Reshaping a nanobody against a CopG family regulator

A glutamine at the end of a helix in the target, a bacterial CopG family transcriptional regulator, lies nestled among framework and CDR side chains of the starting nanobody. Every structure and binding change described here is computed, not observed.

Target: MGERKFKQSDYMSLQLMEIESFRMALSHQSEENVSFQDAVVLWIAQGYADEFRTQYMKNKGEAEPATA

Starting nanobody: QVQLQESGGGLVQAGGSLRLSCAASGRTSSIDIMGWYRQAPGKERELVATILKRDYTIYADSVRGRFTIARDNAKNTVYLQMNSLNPEDTAVYYCNAIVLLRLLGGSEDYWGQGTQVTVSS

Co-folded model of the target and the binder:
Amino acid sequence: MGERKFKQSDYMSLQLMEIESFRMALSHQSEENVSFQDAVVLWIAQGYADEFRTQYMKNKGEAEPATA
Amino acid sequence: QVQLQESGGGLVQAGGSLRLSCAASGRTSSIDIMGWYRQAPGKERELVATILKRDYTIYADSVRGRFTIARDNAKNTVYLQMNSLNPEDTAVYYCNAIVLLRLLGGSEDYWGQGTQVTVSS
């Protein structure tokens, strides 16, 4: 929650939160309830996993100078 | 952040065709999902078609095989080609865009003003 230095647990927690948001948006778009597993598969297939990594590293680079 | 403008609605005879357009402006590169919904008088708004980035599409059963959603990323425009129209397709058609909130979670929905489609017998 607040600002944190580079931590792997924040990466995983934030991505899982984004995948759940994606799942909810997909379920809203169809009458079928999209499972989390199906959302993960589509998340990867749509390239969101790669985009998440890029955006996460960009945000941390802009907020945290390179460590010496 | 995102503005949507529908066009292409109108009056058409049963069996005819129309193509709806939804032009997006503003922060269009942030749009993750686009789609079309419709609402007939006295009915709830219902999904018609949706499109994700890499060619993944979803259609309501009532329009499958008759309607096609497509995206032109160069124009930031989504189209709905509606063929074999029947009077039950009469409704206001709304464009929708969803932005997934990166690193924050959640999403934001954006809606157009709607365009009327009327199918006469």
């Amino acid at each position: 929650m607040g600002e944190r230095k580079f931590k792997q647990s924040d990466y995983m927690s934030l991505q899982l939160m984004e995948i759940e948001s994606f799942r909810m948006a997909l379920s809203h778009q169809s009458e079928e309830n999209v499972s989390f597993q199906d959302a993960v598969v589509l998340w990867i297939a749509q390239g969101y996993a790669d985009e998440f990594r890029t955006q996460y590293m960009k945000n941390k680079g802009e907020a945290e100078p390179a460590t010496a | 952040q995102v503005q949507l403008q529908e066009s292409g609605g109108g009056l058409v005879q049963a069996g005819g065709s129309l193509r709806l357009s939804c032009a997006a402006s503003g922060r269009t590169s942030s749009i993750d999902i686009m789609g079309w919904y419709r609402q007939a008088p006295g009915k709830e708004r219902e999904l018609v078609a949706t499109i994700l980035k890499r060619d993944y599409t979803i259609y309501a059963d009532s329009v499958r095989g008759r309607f096609t959603i497509a995206r032109d990323n160069a124009k930031n425009t989504v189209y709905l080609q509606m063929n074999s129209l029947n009077p039950e397709d009469t409704a206001v058609y709304y464009c929708n865009a969803i932005v997934l909130l990166r690193l924050l979670g959640g999403s934001e929905d954006y809606w157009g003003q709607g365009t009327q489609v009327t199918v006469s017998s």

Numbering is sequential along each chain, without an antibody scheme. Each mutant is made from, and compared with, the working design, the best so far.

Mutant 1. I33L changes a CDR1 residue resting against target Gln29, and R54G removes a CDR2 side chain that reaches the backbone of target Ala45 and Gln46. The pair is predicted to preserve affinity and is not kept. Leu33 meets target Phe22, Gly54 retains a backbone hydrogen bond to Gln46, and new backbone bonds from its neighbours may offset the losses.

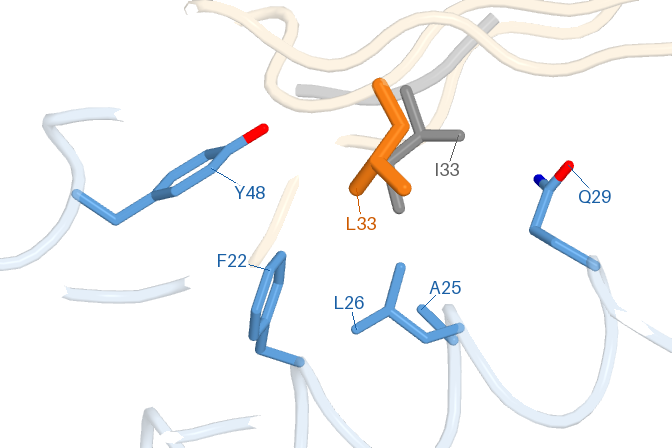
I33L near target Phe22 and Gln29, with the old side chain gray, the new one orange and target residues blue. These views use one predicted model apiece and draw its polar contacts as dashes; the text follows the consensus of the predictions, so the two can differ.

Mutant 2. N96L replaces a CDR3 amide that hydrogen-bonds to target Gln29. The binder is expected to bind like the working design, which stays. Leucine only grazes Gln29, so this bond appears dispensable here.

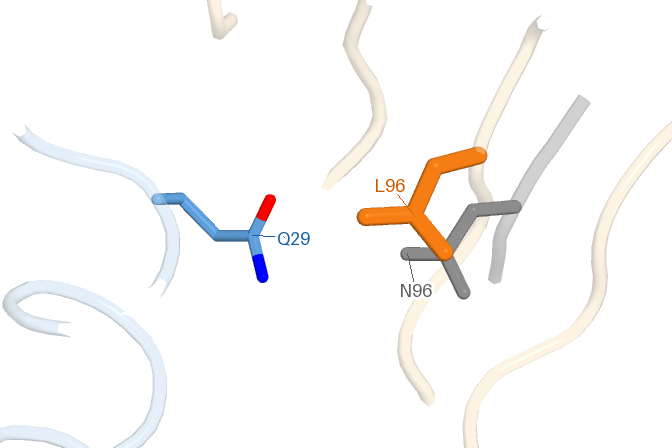
N96L beside target Gln29.

Mutant 3. Y56H alters a CDR2 ring lying against target Leu42. The modelled complex holds as before, and the change is dropped. Histidine still covers Leu42, suggesting that a smaller ring suffices, although binder Thr50 and Asn96 lose their hydrogen bonds to Gln29.

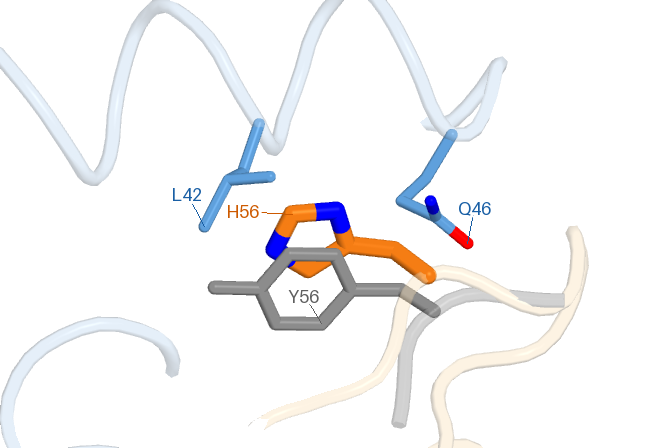
Y56H with target Leu42 and Gln46.

Mutant 4. I33V shortens the CDR1 side chain against target Gln29. This mutant shows reduced predicted binding and is discarded. Valine still reaches Gln29, so the contacts offer no clear explanation; it may fill the space less well than isoleucine or leucine.

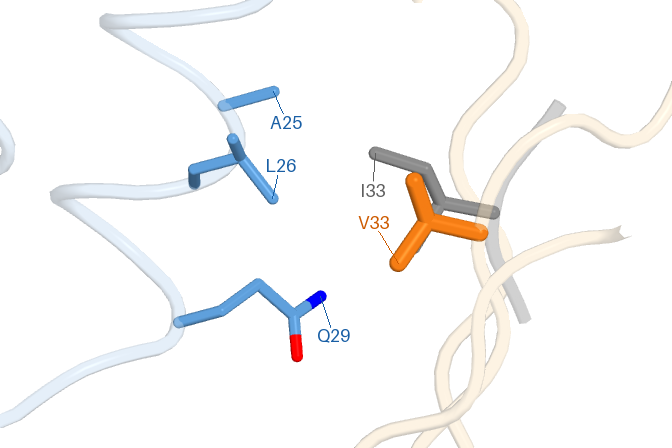
I33V with target Ala25, Leu26 and Gln29.

Mutant 5. K53R changes a CDR2 lysine that leans on target Tyr48 and forms a salt bridge with Glu51, while S107F replaces a CDR3 serine with no steady contact. Together they are expected to strengthen the complex, and both enter the working design. Arg53 keeps the lysine's interactions, and Phe107 spreads over target Met24, Ala25 and His28. Covering that helix face is a plausible gain, but neither change is tested alone.

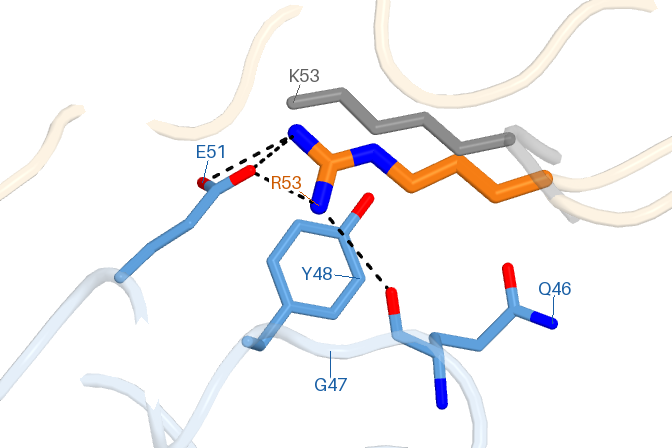
K53R with target Gln46, Tyr48 and Glu51.

Mutant 6. I98V trims a CDR3 residue touching target Gln29. The change is predicted to enhance affinity and is carried forward. Val98 meets target Ala25, as does binder Ile33, while binder Tyr37 moves from Gln29 to Ser27 and His28. The smaller side chain perhaps lets the helix settle more comfortably.

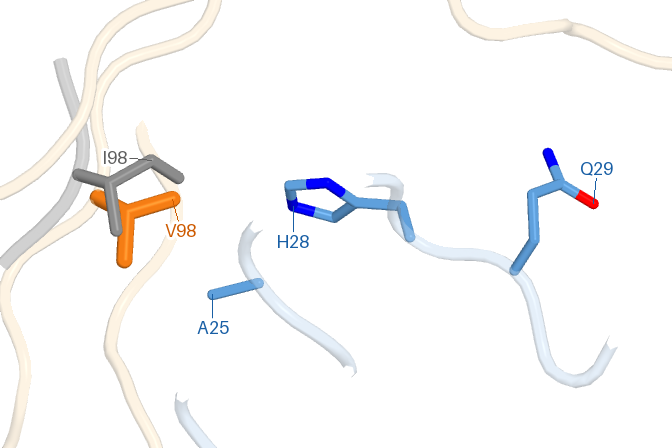
I98V with target Ala25, His28 and Gln29.

Mutant 7. D32M replaces a CDR1 aspartate that touches and hydrogen-bonds to target Tyr48. The computed binding matches that of the working design, which stays. Methionine contacts target Trp43 and Tyr48, but the pose shifts and the newly gained Ile33 and Tyr37 contacts disappear, so gains and losses may cancel.

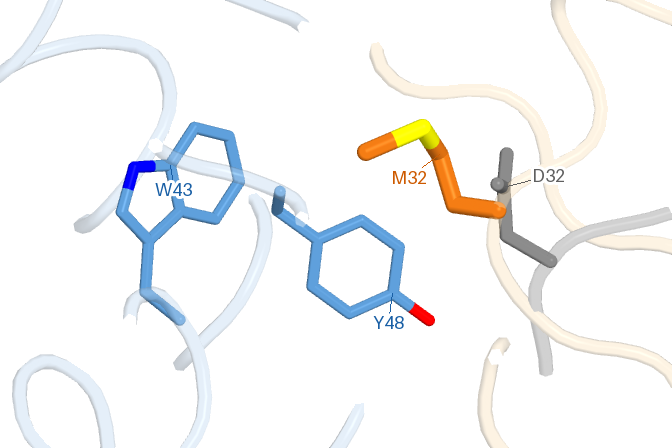
D32M with target Trp43 and Tyr48.

Mutant 8. L103R changes a CDR3 leucine that lies against target Phe52, Gln55, Tyr56 and Asn59 and bonds through its backbone to Glu18. The complex is predicted to be about as stable, and leucine stays. Arginine merely brushes target Met17, Glu18 and Asn59. The contacts do not explain why so much can be lost so cheaply.

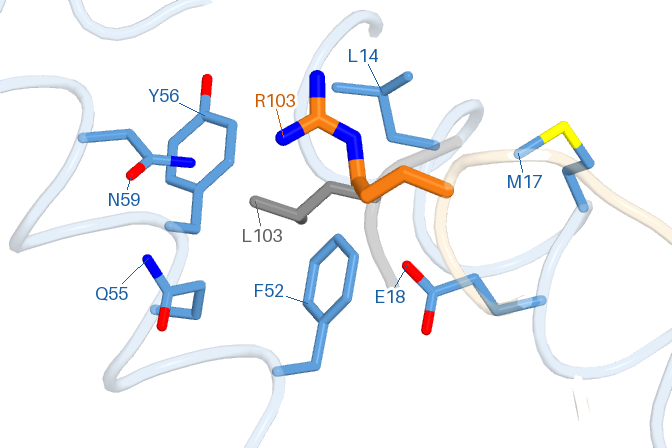
L103R with target Met17, Glu18, Phe52 and Asn59.

Mutant 9. L103H puts a polar ring in place of the same leucine beside target Phe52. Modelled binding falls, and the change is rejected. Histidine gives up the packing and the Glu18 bond, scarcely reaching target Met17. Arginine loses these too, but its flexibility or its charge near Glu18 may compensate in a way histidine cannot.

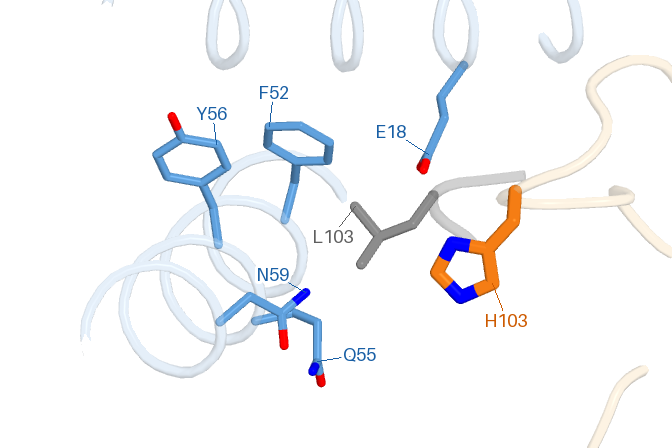
L103H with target Glu18, Phe52 and Tyr56.

Mutant 10. L103Q again replaces that leucine, and F107L removes the ring lying along target Ser21, Met24, Ala25 and His28. The pair is expected to weaken the complex greatly and is discarded. Gln103 keeps only the backbone bond to Glu18, and Leu107 reaches only Ala25. Thinning both CDR3 patches at once is the likely cost, though their shares cannot be separated.

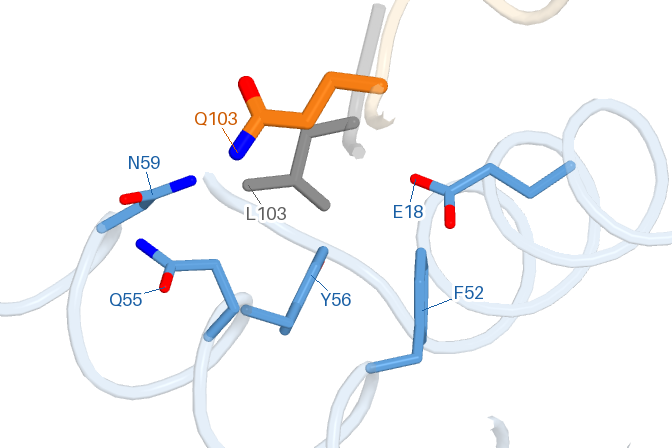
L103Q with target Glu18, Phe52 and Tyr56.

Mutant 11. D109K reverses the charge of a CDR3 residue that touches and hydrogen-bonds to target His28. The change is predicted to raise affinity and joins the working design. Lysine hardly contacts His28 or Gln29, but binder Tyr37 now bonds to Gln29 and the His28 backbone, and Ile33 regains Gln29. The benefit may come from this rearrangement, or from a charge better suited to an acidic target.

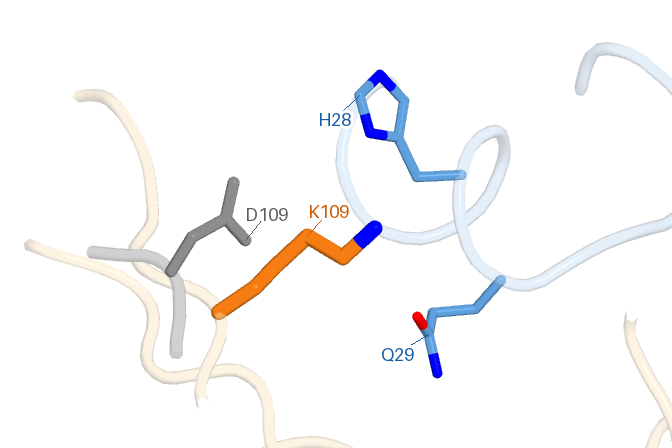
D109K near target His28 and Gln29.

Mutant 12. S29F enlarges a CDR1 serine with no lasting target contact. The binder is expected to bind as the working design does, and serine stays. The ring finds no partner either, which probably explains the indifference.

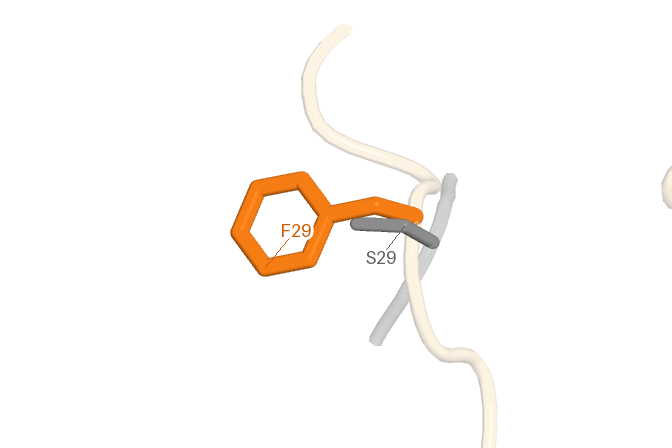
S29F, with no target residue close enough to draw.

Mutant 13. R102L replaces a CDR3 arginine that rests on target Tyr48 and pairs with Glu51. The modelled complex weakens, so arginine stays. Leucine touches target Trp43, Glu51, Phe52 and Gln55, yet this broader packing apparently cannot repay the lost salt bridge.

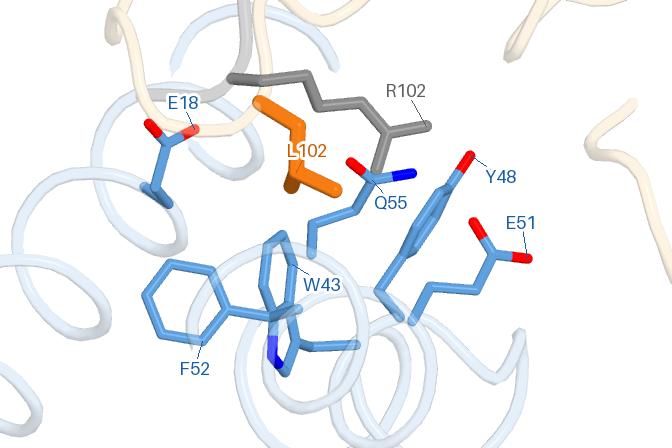
R102L with target Trp43, Tyr48, Glu51 and Phe52.

Mutant 14. T50Q lengthens a CDR2 threonine that touches target Gln29 and bonds to its backbone, and Y59H changes a tyrosine that just skims target Glu31. Predicted binding drops, and neither is kept. Gln50 meets target Leu26 instead, His59 has no steady partner, and binder Ile33 leaves Ala25 and Gln29. A disturbed fit around Gln29 is a plausible cause, though either change could contribute.

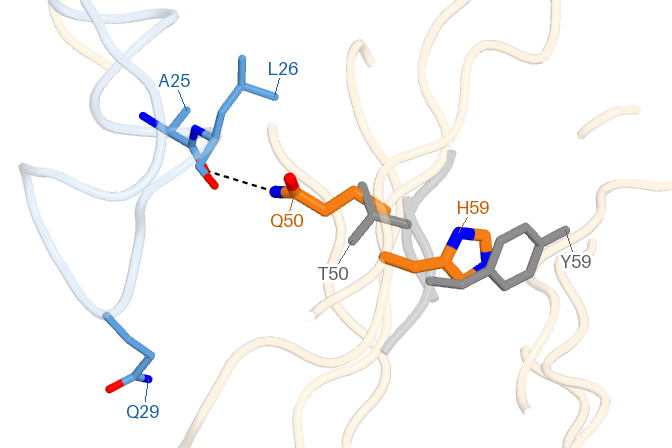
T50Q and Y59H, with target Ala25, Leu26 and Gln29.

Mutant 15. N96I replaces the asparagine hydrogen-bonded to target Gln29. It is expected to weaken the complex severely and is rejected. No reliable bound arrangement emerges, so any explanation is tentative. Since leucine is tolerated in mutant 2, the lost bond alone seems insufficient; isoleucine's branching near the backbone, or the changes adopted since, may matter.

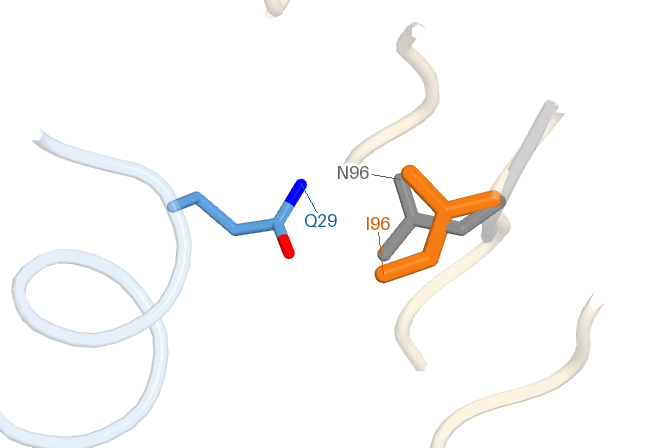
N96I laid onto the earlier design's pose, beside target Gln29.

Mutant 16. S29F returns alongside V99I in CDR3; neither original residue holds a steady target contact. The pair is predicted to leave affinity unchanged and is not adopted. Both new side chains also stay clear of the target, so the extra bulk presumably has nothing to act on.

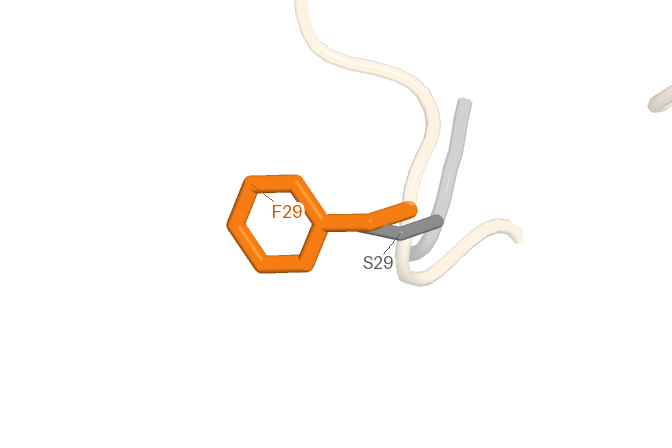
S29F, again with no target residue near enough to show.

Mutant 17. G35F adds a ring at a CDR1 glycine on the fringe of target Gln29, and T50Y replaces the threonine bonded to that residue's backbone. Computed binding is poorer than the working design's, and both are discarded. Phe35 makes only glancing contact with target Ala25 and Gln29, while Tyr50 moves to Leu26 and loses the bond. The rings may crowd the space around Gln29, but neither can be blamed alone.

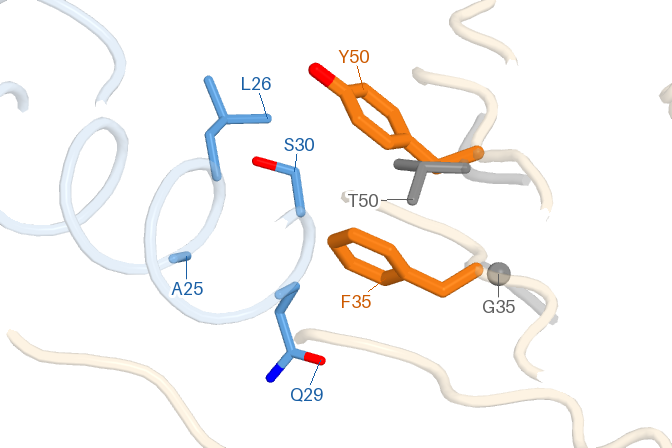
T50Y and G35F with target Ala25, Leu26, Gln29 and Ser30.

The best design is mutant 11, carrying K53R, I98V, S107F and D109K. It is predicted to bind far better than the starting nanobody, with a confidently modelled interface.

Final nanobody: QVQLQESGGGLVQAGGSLRLSCAASGRTSSIDIMGWYRQAPGKERELVATILRRDYTIYADSVRGRFTIARDNAKNTVYLQMNSLNPEDTAVYYCNAVVLLRLLGGFEKYWGQGTQVTVSS

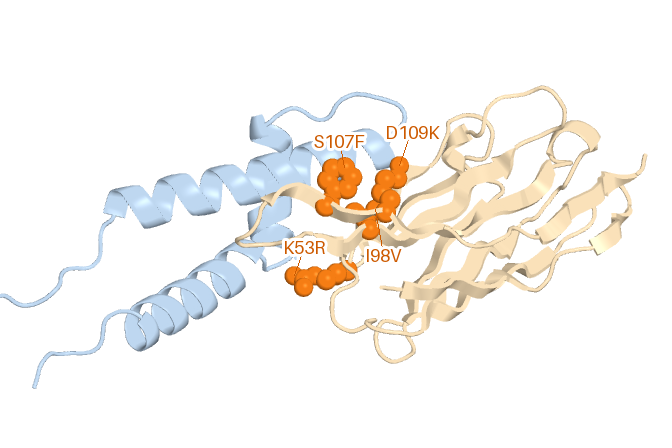
The final complex, with the target pale blue, the binder pale orange and side chains that differ from the start as orange spheres.

Around target Gln29, the predictions favor a snug cradle: binder Tyr37 and a small Thr50 for hydrogen bonds, Ile33 and a compact Val98 for packing, and Asn96 alongside. Near target His28 they prefer lysine to aspartate at binder position 109. At target Tyr48 and Glu51 they favor positive side chains, binder Arg53 and Arg102. They also lean toward an aromatic ring at binder position 107 over target Met24, Ala25 and His28, and leucine at 103 against Phe52, although arginine is tolerated there.

They argue against valine at binder position 33, isoleucine at 96, leucine at 102 and histidine at 103, and against shedding the packing at 103 and 107 together. Larger residues at 50 also fare poorly, though they appear only with other changes. Bulk added where the target is out of reach brings no predicted gain.